Q: What is the target, and where does the binder sit?

A: It is a bacterial HNH nuclease domain-containing protein. The site is mostly helical, with tyrosines and aliphatic side chains bordered by charged residues. Nothing here is measured: structures and outcomes alike are computed.

Q: The target sequence is: MSAKKNQKFLISGGPANNLIATLERYVYDNPSCTNEALHFSDLNLREIALQSSVISETTALHKILNELAYIDFYLYLYDDIDWCENIFDFANYAAEMFPWMNIATPIEFTLKDKEIVHAAREKYAKMFLGGITQIVNSAFAYLWMRKQLLHDFNLKLSREISPLLKNVHPELASDGKIHRPSYIPKWLRDALLHRDRGSCHYCGTLVASPLVQNQDFQIDHMVPLALGGTNDPTNFVISCGTCNNQKSAKLQSISDAFHWPNRF

The starting design, an 88-residue minibinder, is: MKIEEFENIKLFMFELFYELNKELKKAKNKEEIKKVVEKANEIFQEAARESKDGKGYTPQDKNIFKYVVKHLLRKLGAEEIFKEVFGE

A model of the two together, with the target as the first chain:
Amino acid sequence: MSAKKNQKFLISGGPANNLIATLERYVYDNPSCTNEALHFSDLNLREIALQSSVISETTALHKILNELAYIDFYLYLYDDIDWCENIFDFANYAAEMFPWMNIATPIEFTLKDKEIVHAAREKYAKMFLGGITQIVNSAFAYLWMRKQLLHDFNLKLSREISPLLKNVHPELASDGKIHRPSYIPKWLRDALLHRDRGSCHYCGTLVASPLVQNQDFQIDHMVPLALGGTNDPTNFVISCGTCNNQKSAKLQSISDAFHWPNRF
Amino acid sequence: MKIEEFENIKLFMFELFYELNKELKKAKNKEEIKKVVEKANEIFQEAARESKDGKGYTPQDKNIFKYVVKHLLRKLGAEEIFKEVFGE
């Protein structure tokens, strides 16, 4: 993925930053959720975790971000705005929330016809749904680079897998364990190499670049399958052979912190 | 309200939640609230069954529907109705 493609996903910061913050609260603040509209224990993470046995471009992180975004949006609209009765309010709210979509507001007098009002509502709802997708994709692009968060998110997924029994869930390899994937798709391998800069996650040794003729690297689970880890794309890192052999089925700490100098 | 009248399940859910909220505001007691929720659930389940390729139904849509219903019931002090209707 080129730098120009990454720039196409930049949006205004408000809604994507809010969704990122909500996800961070979900991952790190779970039993102490303070948002009355969002009860994190009501989310069905088990289903998402089981679906993550198969490698998909729509990751578990995309799925939870999407659920959080739609739920927050529906609850906000029905708690605070009677937009369903006034299409002008609905259209104006959409224009504020999704300024990059250039949403036009209707002229009031044209909204007296019931058929025109119904079609206008559907049009603006469709624009809302498209805007939510852009917010989710922007939040994912940021969160994909946050490997400690991805590790901790995958720990939450693993806690849904670990207690499952194979006799109830025959798709498991054994009790609490998902099957190892038969291969890693090229698009995922390329995404991991780009994120990890061709370097071993654990020791930093360069193991893949245009200047390395014998690219000897492994793709490793952040949360091991033996501990309930999934095959979700967010649960993988690049490692060298030495670090991969030494890690085995153990959890290891991950740091993705970058600290700007404090001199300013 | 039928799913074929809508481009996709997300647009269907926009309209369903609108009607659900309006009917919940009219309900005077928990028995009426339960009837409204049962009706909304029947409508959603039919839409999910009748959804075809191009309507975009996924299991996540069921999760969103149940979450929003549970939230609305919690605000009304009637969360126990969620367990009665959905078995959870």

What does F14A+N21Q do?

A: In binder helix 1, Phe14 packs against the target's Phe73, Tyr74, Leu77, Trp83 and Ala125, while Asn21 grazes Tyr78. Predicted affinity is higher, and this variant becomes the current lead. Ala14 touches only target Tyr74, which binder Met13 now also reaches, and Gln21 brushes Leu77, Tyr78 and Asp79. Removing the ring may let the helix settle differently, but neither mutation can be credited alone.

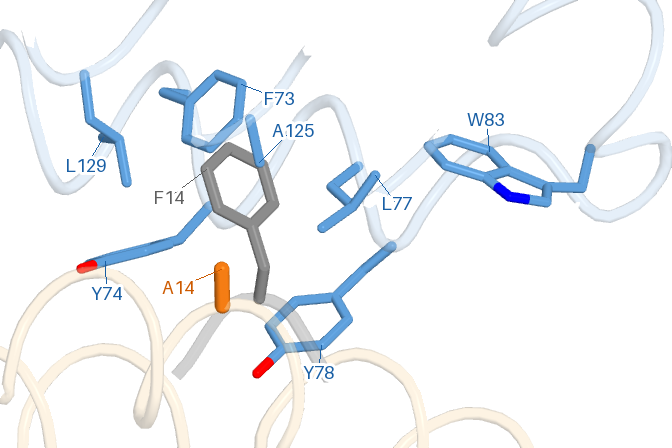
F14A near target Phe73, Tyr74 and Trp83, with the old side chain gray, the new one orange and target residues blue. In every panel, a dashed line is a polar contact in that particular model; the text goes by what most predictions agree on, which may be fewer bonds.

Q: What about L11Y+I64H?

A: Leu11 lies against the target's Ala125, Lys126 and Leu129, and Ile64, in helix 3, against Glu67, Tyr70, Ile71 and Tyr74. The pair scores far below the current lead, with no reliable placement on the target. Larger, more polar rings may fit these hydrophobic contacts poorly, though either could be responsible.

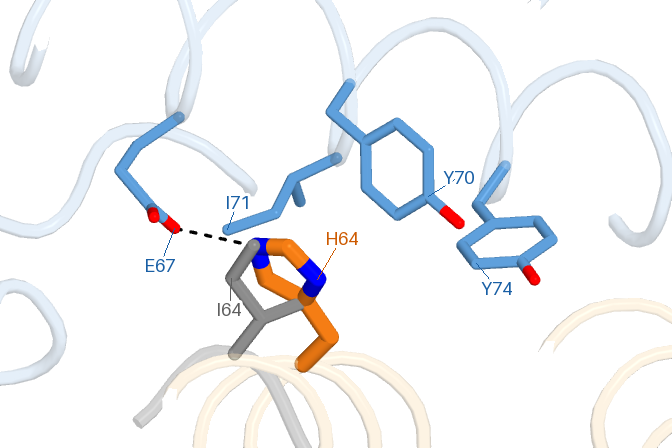
I64H with target Glu67, Tyr70, Ile71 and Tyr74.

Q: How does Y18D fare?

A: Tyr18, in helix 1, rests on target His118 and Arg121. Predicted affinity is much lower, and the binding mode becomes uncertain. No contacts are available to explain it, but a short carboxylate may be costly to shield from water here, even near an arginine.

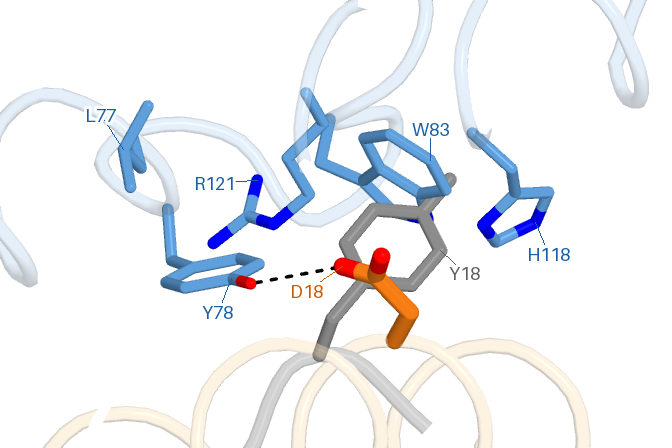
Y18D near target Tyr78, His118 and Arg121.

Q: And F17V?

A: Phe17 meets the target's Tyr74 and Tyr78 from helix 1. The variant scores about level with the current lead and is not kept. Val17 still touches Tyr74, and binder Tyr67 picks up target Leu38, so a smaller hydrophobe seems adequate.

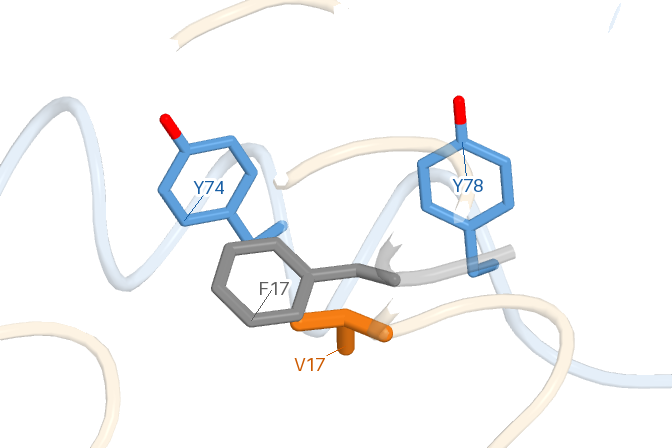
F17V beside target Tyr74 and Tyr78.

Q: What happens with K10L?

A: Lys10, in helix 1, packs on target Tyr70, and its backbone hydrogen-bonds to Tyr74. Leucine is expected to hurt badly, leaving no dependable model of the complex. It could make the same backbone bond, so lysine's unbranched shape or its charge probably matters.

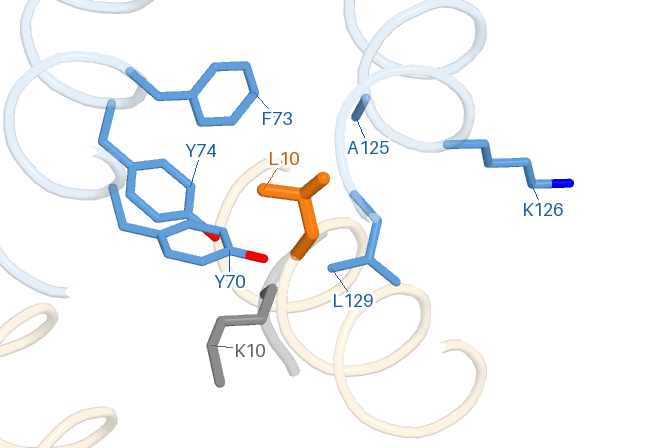
K10L near target Tyr70, Tyr74 and Leu129.

Q: What does E15D change?

A: Glu15, in helix 1, forms a salt bridge with target Arg121. Predicted affinity is lower with aspartate. The bridge survives, but the shorter side chain puts its charge close to target Glu122, and repulsion may contribute.

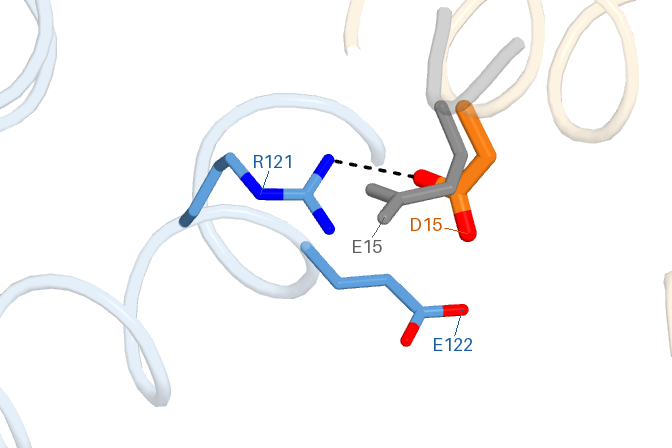
E15D with target Arg121 and Glu122.

Q: How about Q60L?

A: Gln60, in helix 3, hydrogen-bonds to target Asn66. The variant scores far below the current lead. Leu60 lies against target Glu67 instead. Trading a hydrogen bond for a nonpolar group beside a charge is plausibly unfavorable, though it may not explain so large a drop.

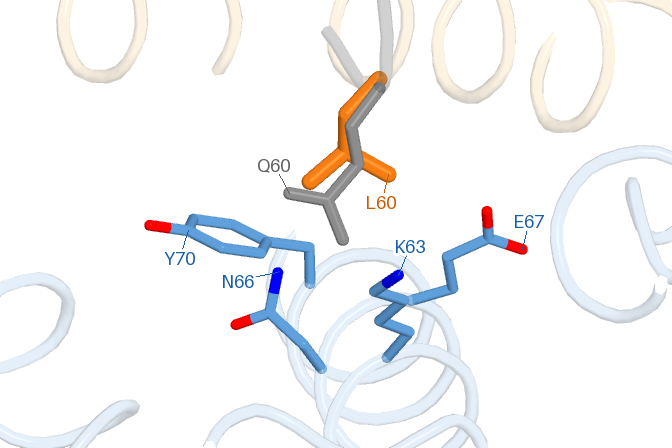
Q60L near target Asn66 and Glu67.

Q: And L11P?

A: Leu11 still contacts the target's Ala125, Lys126 and Leu129. Predicted affinity is far lower, and the binder has no convincing position. Proline lacks the amide hydrogen a helix needs, so it likely distorts helix 1 besides giving up leucine's packing.

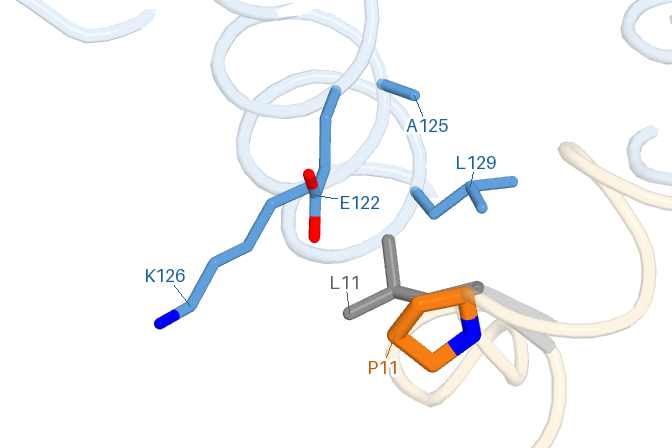
L11P laid onto the earlier design's pose, near target Ala125, Lys126 and Leu129.

Q: What comes of I64Y?

A: Ile64 sits among target Glu67, Tyr70, Ile71 and Tyr74. The mutation is expected to hurt. Tyr64 gains a hydrogen bond to Glu67 but loses Ile71, and binder Lys10 loses its backbone bond to Tyr74. The ring probably fits less snugly and shifts its neighbors.

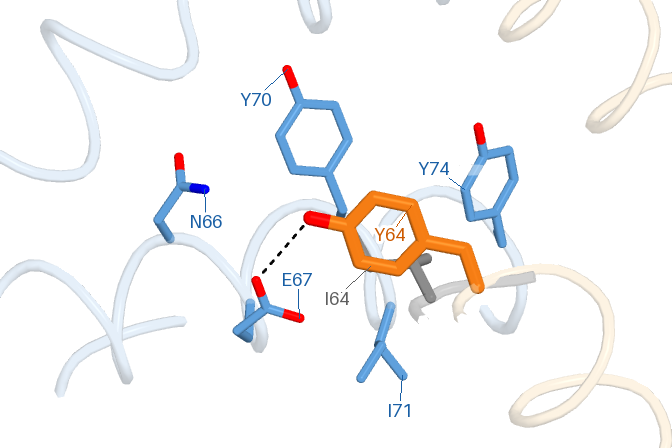
I64Y among target Glu67, Tyr70, Ile71 and Tyr74.

Q: What about L72F?

A: Leu72, in helix 3, makes no lasting contact with the target. Phenylalanine is expected to help, and this variant becomes the current lead. Phe72 reaches target Tyr78, probably extending the aromatic packing. Elsewhere, binder Tyr18 gains target Ile81, Gln21 bonds to the backbone of Asp79, and Asn63 bonds to Glu47, while Ala14 leaves Tyr74.

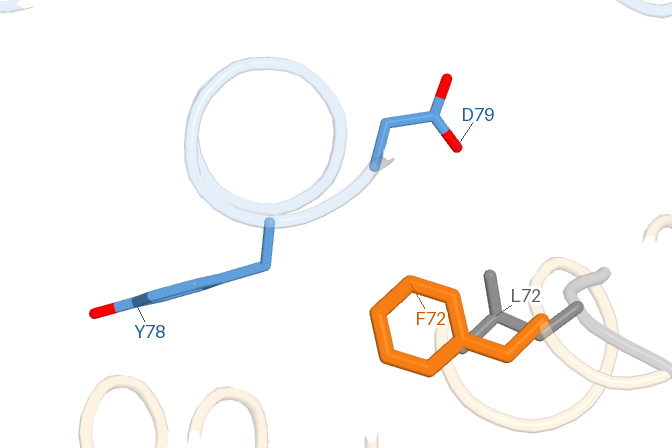
L72F beside target Tyr78 and Asp79.

Q: How does N63H+E79P do?

A: Asn63, in helix 3, hydrogen-bonds to target Glu47 and Glu67, while the binder's Glu79, in helix 4, lies near the like-charged target Asp42. Predicted affinity is essentially unchanged, so the pair is not kept. His63 bonds to Asn44 and Glu47, and Pro79 has no persistent contact. Binder Ile64 also loses Glu67, so gains and losses may cancel.

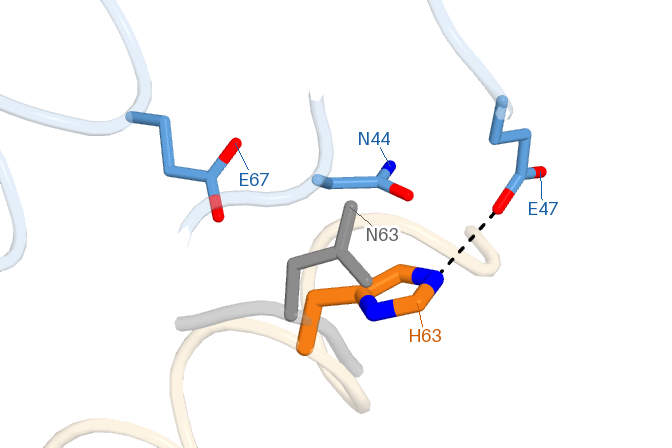
N63H with target Asn44, Glu47 and Glu67.

Q: And I3L?

A: Ile3 sits in a loop near the binder's N-terminus, with no regular target contact. The variant scores above the current lead and replaces it. Leu3 makes no such contact either. Binder Tyr18 leaves target Arg121, and Lys25 approaches the like-charged target Lys114, but neither shift explains the gain.

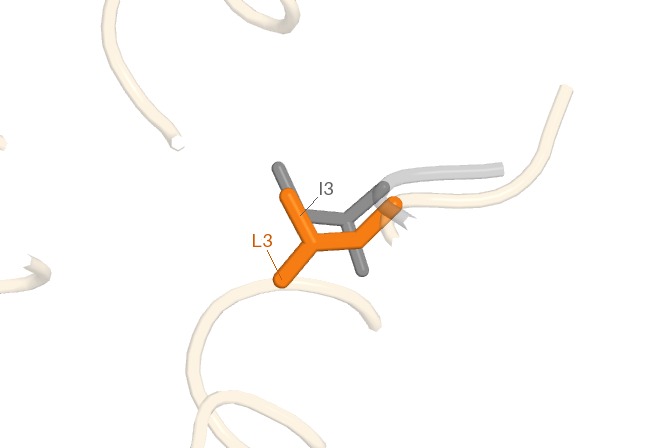
I3L, with no target residue close enough to be drawn.

Q: What does K10T+I64A do?

A: Lys10 packs on target Tyr70 and Leu129, with its backbone bonded to Tyr74, and Ile64 contacts Glu67, Tyr70, Ile71 and Tyr74. Together the mutations are expected to hurt severely, and no trustworthy arrangement emerges. Shortening both probably strips packing from around Tyr70, though their shares cannot be separated.

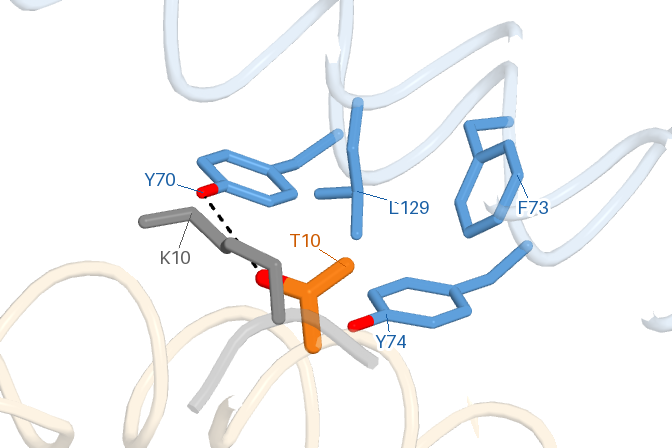
K10T near target Tyr70, Tyr74 and Leu129.

Q: How about F72Y?

A: Phe72 leans on target Tyr78. Predicted affinity stays about the same, and phenylalanine remains. Tyr72 hydrogen-bonds to the backbone of Tyr78 in place of packing on it, apparently an even exchange.

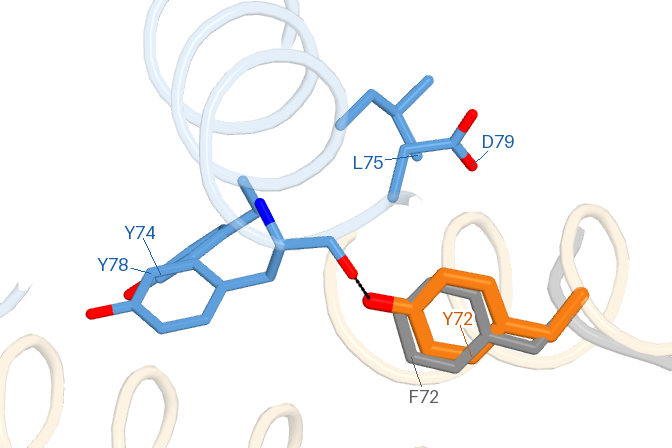
F72Y near target Tyr78 and Asp79.

Q: What happens with Y18S?

A: Tyr18 now packs against target Tyr78, Ile81 and His118. Serine scores roughly even with the current lead and is not adopted. Ser18 retains only Tyr78, suggesting that the ring's other contacts are dispensable.

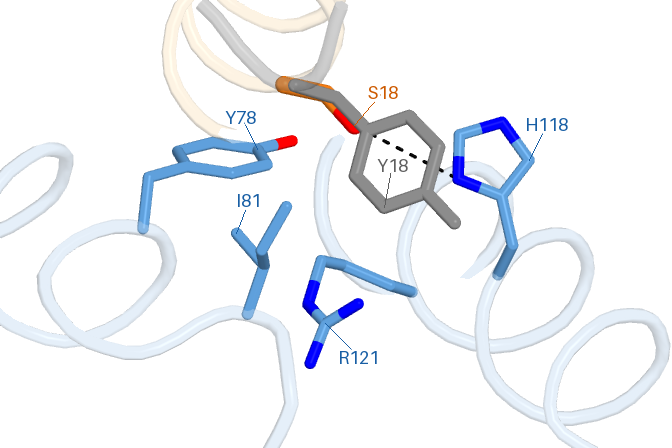
Y18S with target Tyr78, Ile81 and His118.

Q: And Y18R?

A: This replaces the same tyrosine, against target Tyr78, Ile81 and His118. Predicted affinity is lower. Arg18 touches Tyr78 and Arg121, where like charges probably repel. Binder Gln21 also loses its bond to the backbone of Asp79, and Lys22 loses Ile81.

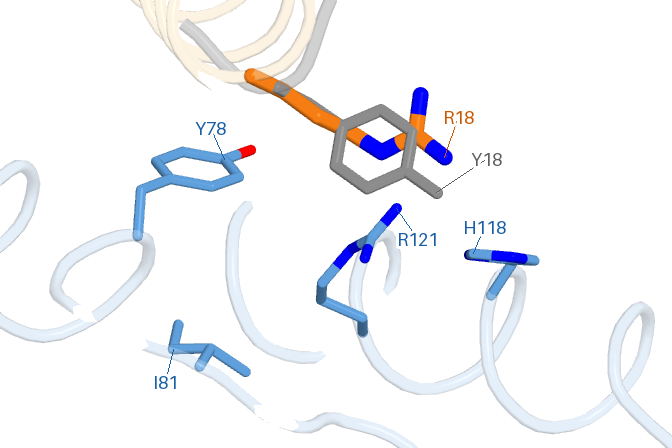
Y18R near target Tyr78, Ile81 and Arg121.

Q: What about Y18H?

A: Again Tyr18 starts out touching target Tyr78, Ile81 and His118. The variant scores below the current lead. His18 keeps only Tyr78, as serine does, so lost packing alone is an unlikely cause. Binder Lys25 loses its salt bridge to target Asp82, which may contribute.

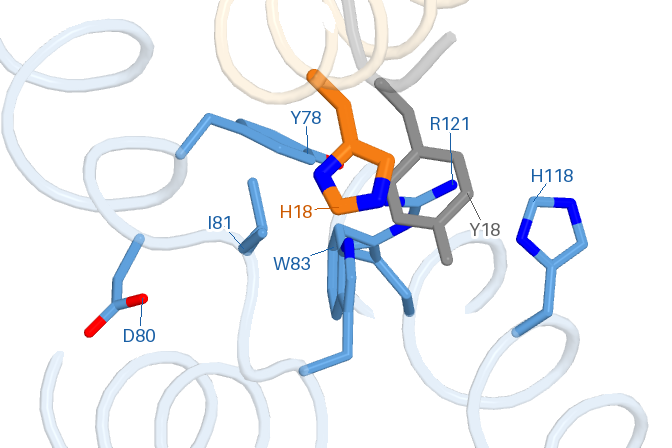
Y18H near target Tyr78, Ile81 and His118.

Q: Which design is best overall?

A: The one carrying I3L+F14A+N21Q+L72F. Its interface is modelled with confidence, and its predicted affinity is far higher than the starting design's.

Its sequence is: MKLEEFENIKLFMAELFYELQKELKKAKNKEEIKKVVEKANEIFQEAARESKDGKGYTPQDKNIFKYVVKHFLRKLGAEEIFKEVFGE

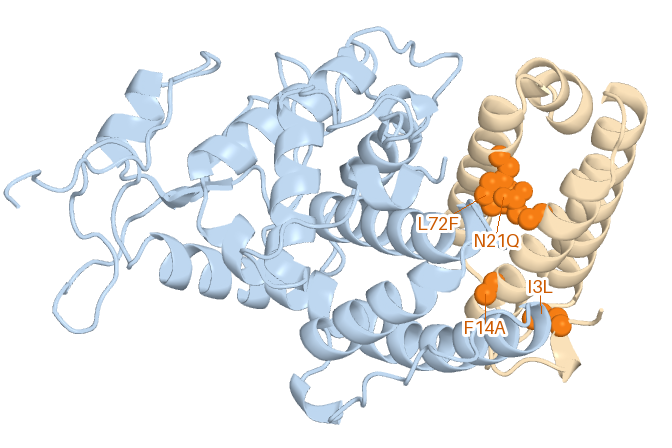
The whole final complex, with the target pale blue, the binder pale orange and side chains that differ from the start as orange spheres.

Q: What does this target want from a binder?

A: The predictions favor helices 1 and 3 covering the target's Tyr70, Tyr74 and Tyr78. On the binder, they favor Lys10 and Leu11 by target Leu129, a compact hydrophobe like Ile64 against target Ile71, and an aromatic ring at 72 beside target Tyr78. Position 17 can be smaller. Ala14 and Gln21 are supported only as a pair, and Leu3 is favored for unclear reasons.

Around that core, they favor glutamate over aspartate at binder position 15, polar Gln60, and tyrosine or serine at 18. Binder Tyr67 packs on target Leu38, Leu43 and Ile71. Salt bridges join binder Lys70 and Arg74 to target Asp42, Lys75 to Asp79, and Glu7 to Lys126, though no variant tests these positions.

The changes they disfavor are leucine at 10 or 60, proline at 11, tyrosine at 64, and aspartate, arginine or histidine at 18, along with the pairs L11Y+I64H and K10T+I64A.